# Shaping a minibinder for a Microvirga DUF6894 protein

The starting design is a 71-residue minibinder that lays a strand and a helix against its target, a DUF6894 domain-containing protein from Microvirga.

Target sequence: MVRYYFGIYEGSELVPDEEGSEFDSPEAAVHGAARAAAEIGTSQLVKGDLRDVVIEVRDERRQRVFTVTASMTIERHTPLSLVPHP

Starting design: SLLDKFSKKELEEILRRMEERILDAVKEALKLRKEGGKPKEAVVTVEPTRNGITFKMEIVVTDYEKEEENN

All structures and outcomes here are computed predictions, and none has been measured.

The binder's second strand pairs with a target strand. Backbone hydrogen bonds join alternate binder residues, from Gly52 to Tyr64, to the target stretch from His77 back to Val65. Between these rungs, binder Phe55, Met57, Ile59 and Val61 meet nonpolar target residues. The binder's helix rests Leu15, Glu19, Leu23 and Leu30 against a target helix, while its Leu2 and Leu3 cover target Ile74.

Each variant is compared with the reference, the best design so far. Its swaps carry forward only if it becomes the new reference.

## 1. L3F/T54I

What happens with an aromatic ring at binder position 3 and isoleucine at 54?

Prediction: The variant is expected to bind much more weakly. In the reference, binder Leu3 nestles against target Val46 and Ile74, and binder Thr54 hydrogen-bonds to target His77. The ring may crowd its neighbours, and isoleucine has no hydroxyl, but no reliable complex emerges to test either idea.

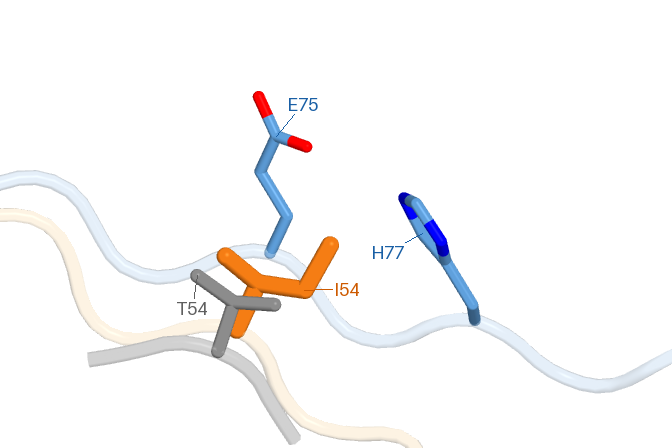
T54I beside target Glu75 and His77, with the old side chain gray, the new one orange and target residues blue. Each close-up shows one of several predicted models, with close polar atoms joined by dashes; the discussion ignores those that don't recur across predictions.

## 2. R33K/E58D

Do two swaps that preserve charge make a difference?

Prediction: Modelled binding is weaker. Binder Arg33 grazes target Phe66, whereas lysine finds no lasting contact. Binder Asp58 keeps the backbone bond to target Ser71. These small changes explain little, though aspartate generally suits strands less well than glutamate.

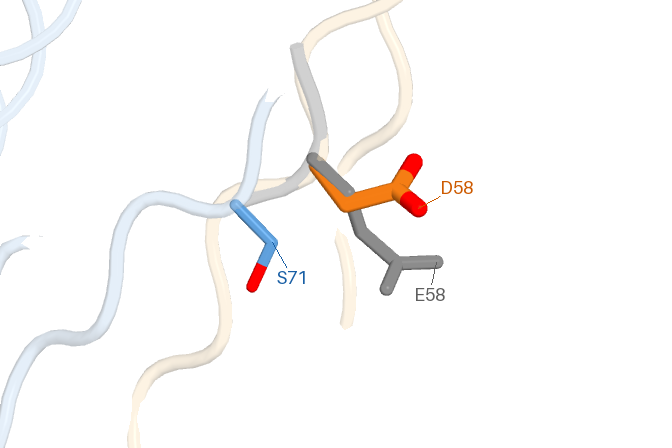
E58D beside target Ser71.

## 3. T54L/K56R

How do leucine and arginine fare together on the binder's pairing strand?

Prediction: This pair is predicted to bind more weakly. Binder Leu54 leans on target Glu75 but gives up threonine's hydrogen bond and packing with target His77. Binder Arg56 retains just the backbone bond to target Thr73. Elsewhere, binder Arg33 and Phe55 gain packing, so the contacts give no clear reason for the decline.

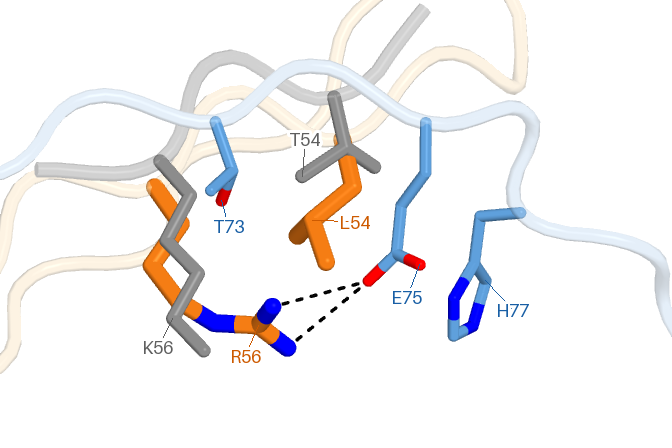
T54L/K56R with target Thr73, Glu75 and His77.

## 4. E58W/Y64L

What if the binder gains a ring at position 58 and gives one up at 64?

Prediction: Computed binding is far weaker, with no dependable bound structure. In the reference, binder Tyr64 spreads across target Arg64 through Thr67 and hydrogen-bonds to the latter. Leucine may cover that patch poorly, though the bulky tryptophan opposite target Ser71 could also contribute.

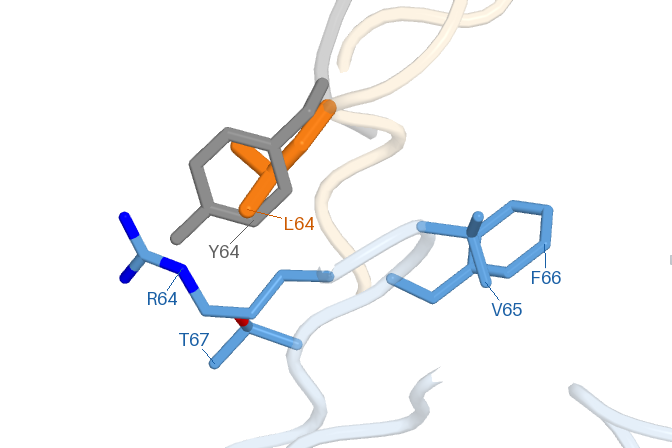
Y64L with target Arg64, Val65, Phe66 and Thr67.

## 5. L2M/L15Y

What comes of trading two binder leucines for methionine and tyrosine?

Prediction: The design is modelled to bind more weakly. Binder Met2 still reaches target Ile74 but loses target Arg76. Binder Tyr15 keeps the contact with target Thr42, and binder Phe55 gains one with target Ile74. Thinner packing at position 2 or an awkward fit for the ring may be responsible.

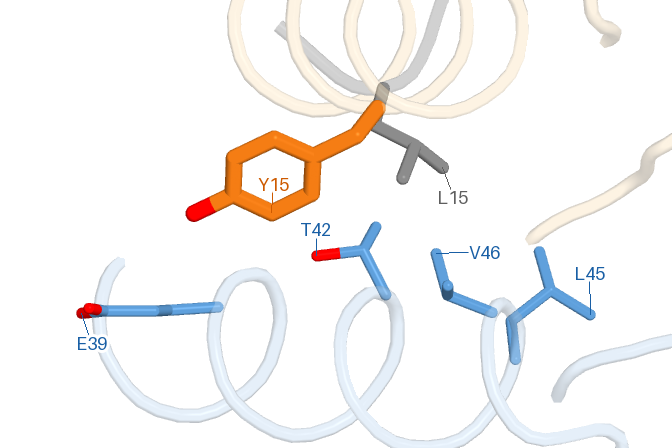
L15Y with target Glu39, Thr42, Leu45 and Val46.

## 6. L15I/L23R

How does the binder's helix respond to isoleucine and arginine?

Prediction: Much weaker binding is expected, and the binder's placement becomes uncertain. In the reference, binder Leu15 touches target Thr42, and binder Leu23 lies against target His31, Ala34 and Arg35. Arginine there could bury a positive charge beside another, although its effect is not separated from the isoleucine's.

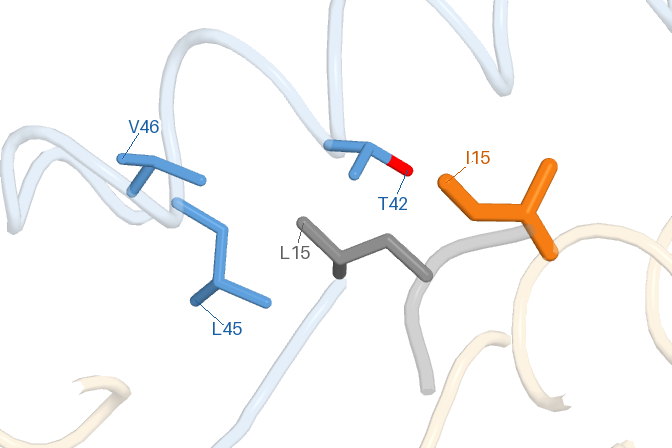
L15I with target Thr42, Leu45 and Val46.

## 7. K5Y/M57T

What follows from removing a loop charge and shortening a strand side chain?

Prediction: The variant is predicted to bind far more weakly, with no trustworthy docked arrangement. Replacing binder Lys5 should ease repulsion from target Arg76. However, binder Met57 reaches target Ala38 and Met72 in the reference, and a short, polar threonine may leave a gap there.

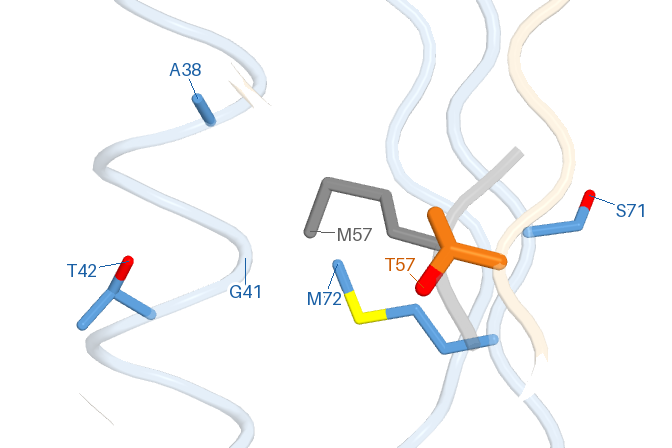
M57T with target Ala38, Gly41, Thr42, Ser71 and Met72.

## 8. L3V/K34R

What do a smaller loop residue and a different positive helix residue do?

Prediction: Together they weaken computed binding. Binder Val3 still touches target Val46 but falls short of target Ile74. Binder Arg34 loses lysine's faint contact with target Glu27. Leucine's extra reach plausibly helps bridge the target's helix and strand.

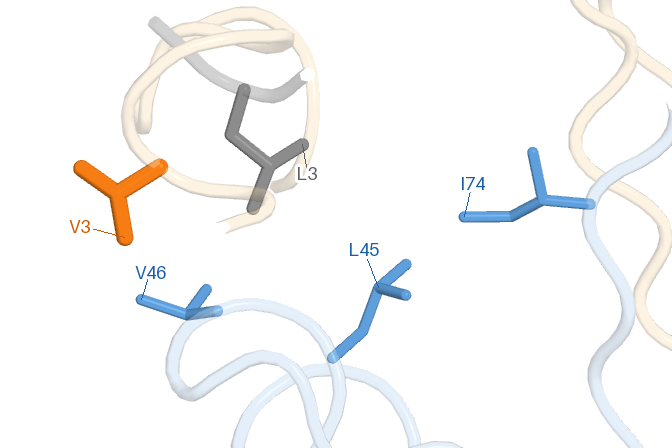
L3V with target Leu45, Val46 and Ile74.

## 9. L2Y/V61S

How do hydroxyl-bearing side chains fare at binder positions 2 and 61?

Prediction: The design is expected to bind much more weakly, and its new contacts cannot be read reliably. Binder Leu2 normally meets target Ile74 and Arg76, and binder Val61 meets target Val30. Serine probably offers that nonpolar partner too little surface, while tyrosine may fit poorly.

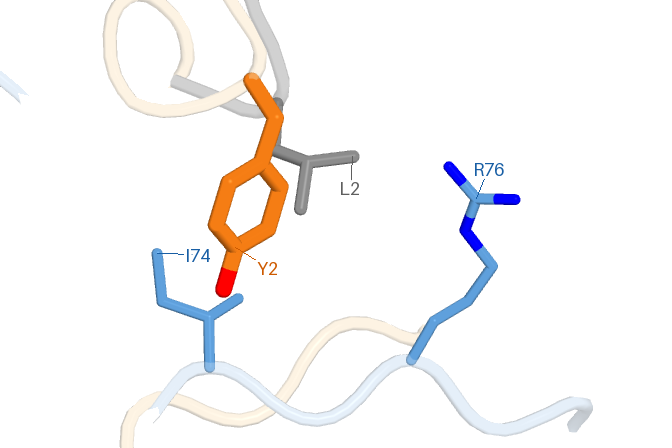
L2Y with target Ile74 and Arg76.

## 10. E58D/T62P

What happens when aspartate and proline enter the pairing strand?

Prediction: Modelled binding falls sharply, leaving no convincing complex. In the reference, binder Glu58 and Thr62 form backbone bonds with target Ser71 and Thr67, respectively. Proline lacks an amide hydrogen and distorts strands, so it likely interrupts the pairing, perhaps compounded by aspartate.

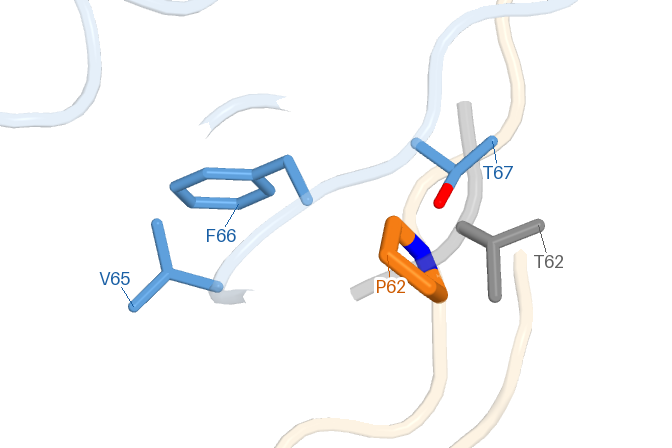
T62P laid onto the earlier design's pose, with target Val65, Phe66 and Thr67.

## 11. E58D/V61A

What if the same aspartate comes with alanine at binder position 61?

Prediction: This variant is also predicted to bind far more weakly, without a well-defined bound position. Alanine would offer target Val30 less contact than binder Val61 does. Both variants that shrink this valine fare badly, suggesting its bulk matters, but each carries a second swap.

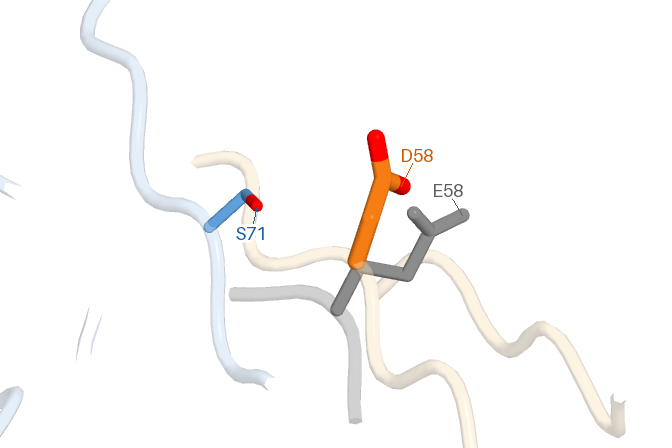
E58D next to target Ser71.

## 12. P48A/K56R

How does arginine at binder position 56 fare alongside alanine in the first strand?

Prediction: The variant is predicted to bind much more tightly and becomes the reference. Binder position 48 has no steady target contact before or after, and binder Arg56 keeps the backbone bond to target Thr73. Binder Ile59 gains target Ala34, while binder Met57 loses target Ala38.

These shifts hardly explain so large a gain. Since K56R also appears in the unsuccessful variant 3, one inference is that removing proline helps the binder's own sheet form, but neither swap is tested alone.

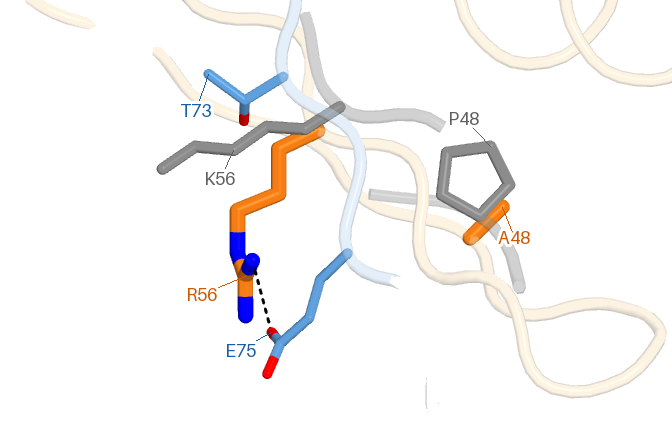
P48A/K56R with target Thr73 and Glu75.

## 13. L11M/D63L

What do methionine in the binder's helix and leucine late in its strand bring?

Prediction: Computed binding is much weaker. Binder residue 11 shifts from target Val46 to Thr42, and binder Leu15 leaves target Thr42 and Leu45 for Ala38, suggesting that the helix sits differently. Binder Leu63 touches target Phe66 just as aspartate does, so its greasier side chain gains no new partner.

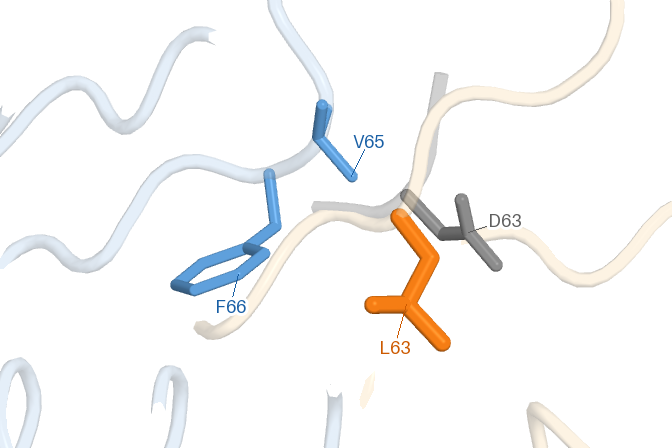
D63L with target Val65 and Phe66.

## 14. T54L/E68R

What does leucine at binder position 54 do when joined by a charge reversal in the tail?

Prediction: The design is expected to bind more tightly, and both swaps enter the reference. Binder Leu54 trades a hydrogen bond to target His77 for packing against target Glu75, keeping its backbone bond. Binder Arg56 adds a hydrogen bond to target Thr73.

Binder Arg68 has no stable partner, though it might favor the negatively charged target from a distance. The contrast with variant 3 suggests that the accompanying swaps matter.

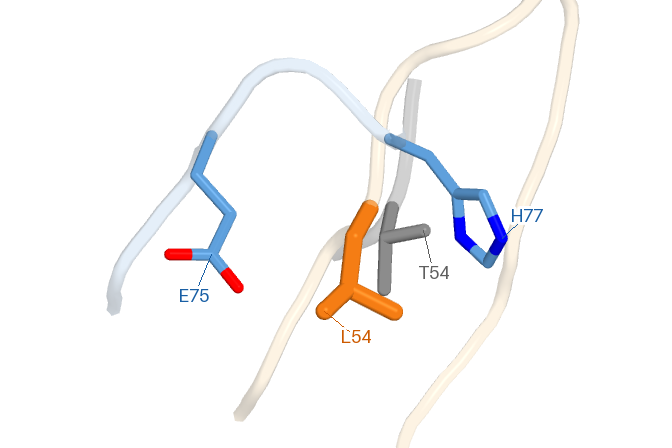
T54L with target Glu75 and His77.

## 15. E12W/R56N

How does the binder fare with tryptophan at 12 and asparagine at 56?

Prediction: It is modelled to bind far more weakly. Binder Asn56 keeps the backbone pairing but loses arginine's extra hydrogen bond to target Thr73 and its salt bridge to target Glu75, probably for lack of reach and charge. Binder Trp12 also drops glutamate's glancing contact with target Val46.

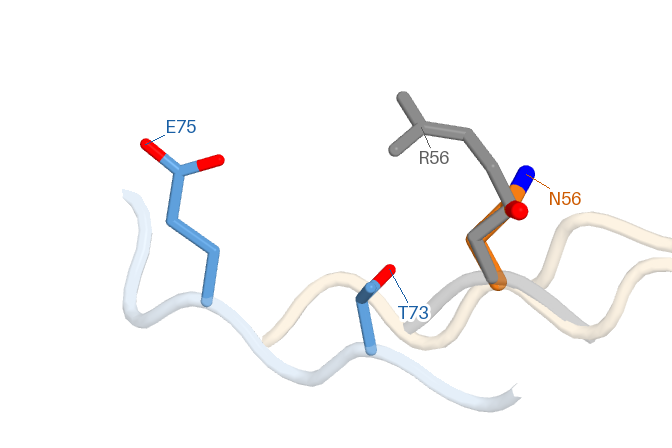
R56N with target Thr73 and Glu75.

## 16. L3M/R56L

What about leucine at binder position 56, with methionine at 3?

Prediction: Again, much weaker binding is expected. Binder Leu56 preserves the backbone bond, but its side chain cannot make arginine's polar links. Binder residue 3 moves from target Leu45 and Ile74 to Val46, and binder Leu23 loses contacts too. Both arginine replacements point to a value for its length and charge, though neither isolates it.

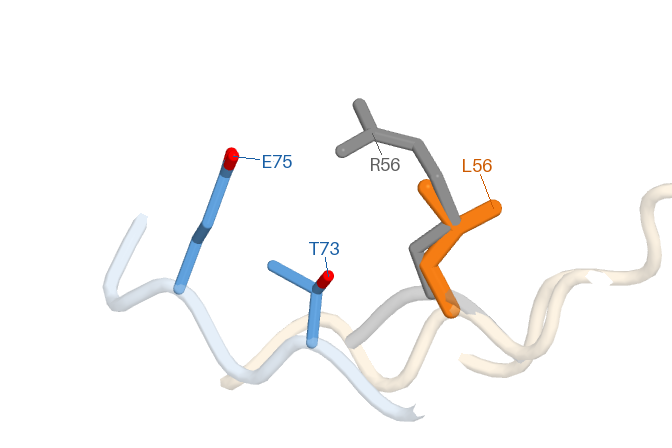
R56L with target Thr73 and Glu75.

## 17. K40L/I53V

What results from a nonpolar loop residue and a slightly smaller strand residue?

Prediction: This variant is predicted to bind more tightly and takes over as the reference. Where lysine has no regular contact, binder Leu40 settles against target Pro26, Glu27 and Phe66. Binder Lys34 also gains a salt bridge to target Glu27. Binder Val53, like isoleucine, only skims the target, so the new leucine packing seems the likelier contributor.

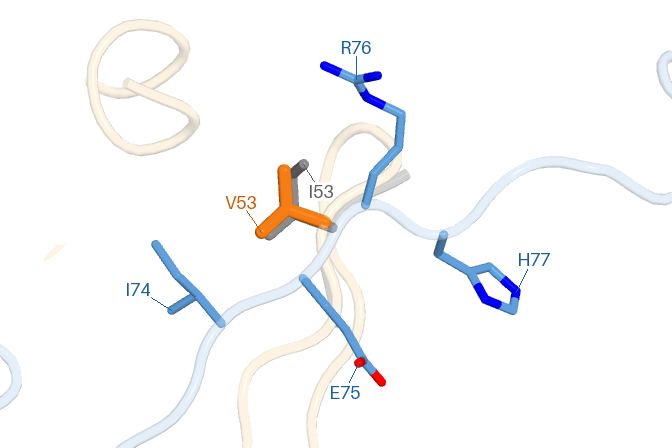
I53V with target Ile74, Glu75, Arg76 and His77.

## 18. E58Q/Y64D

What if a negative charge leaves binder position 58 and another appears at 64?

Prediction: Modelled binding is about the same, and the reference stays. Both positions keep their backbone bonds. Binder Asp64 adds a salt bridge to target Arg64 and hydrogen bonds to target Thr67. These may offset the lost ring and the new proximity of binder Glu65 to the like-charged target Asp59.

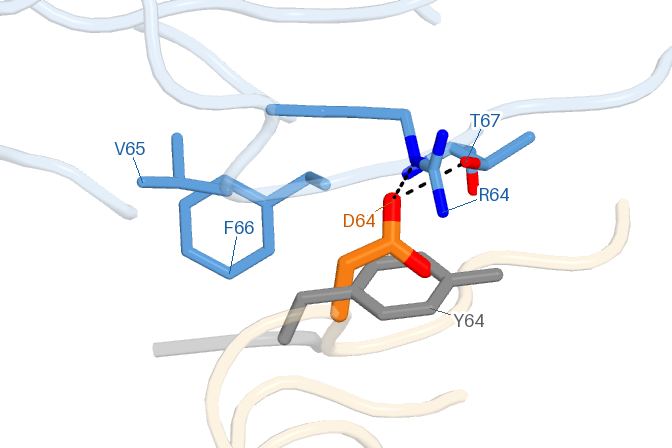
Y64D with target Arg64, Val65, Phe66 and Thr67.

## The resulting design

Variant 17 is the best overall. It carries K40L/P48A/I53V/T54L/K56R/E68R and is predicted to bind far more tightly than the start, with a confidently modelled interface.

Final sequence: SLLDKFSKKELEEILRRMEERILDAVKEALKLRKEGGKPLEAVVTVEATRNGVLFRMEIVVTDYEKERENN

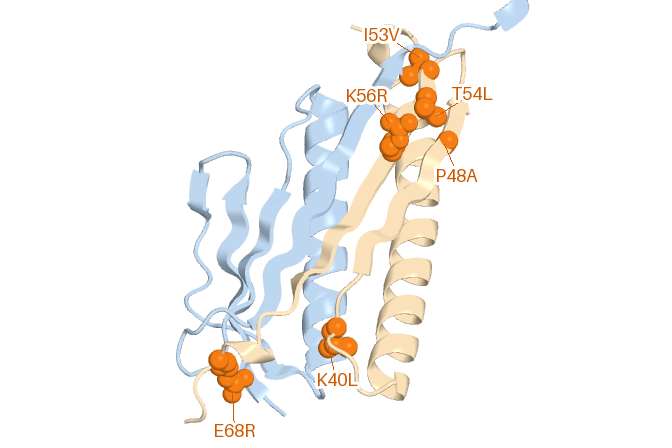
The final complex, with the target pale blue, the binder pale orange and side chains that differ from the start as orange spheres.

## What this target wants

The predictions favor an unbroken binder strand, paired through positions 52, 54, 56, 58, 60, 62 and 64. Nonpolar Phe55, Met57, Ile59 and Val61 fill the spaces between. At binder position 56, a long, positive arginine reaches target Thr73 and Glu75. In the swap combinations tried, binder position 54 can take leucine, and 64 either tyrosine or aspartate.

Around the strand, the favored binder has leucines at 2 and 3 over target Ile74, at 11, 15, 23 and 30 along the target helix, and at 40 beside target Pro26 and Phe66. Positive binder Lys34 complements target Glu27.

The predictions discourage proline in the binder's strands, small or polar residues at 57 and 61, shorter neutral residues at 56, charge at 23, and reshaping of the contact leucines. Because every variant carries two swaps, each of these single-position preferences remains an inference.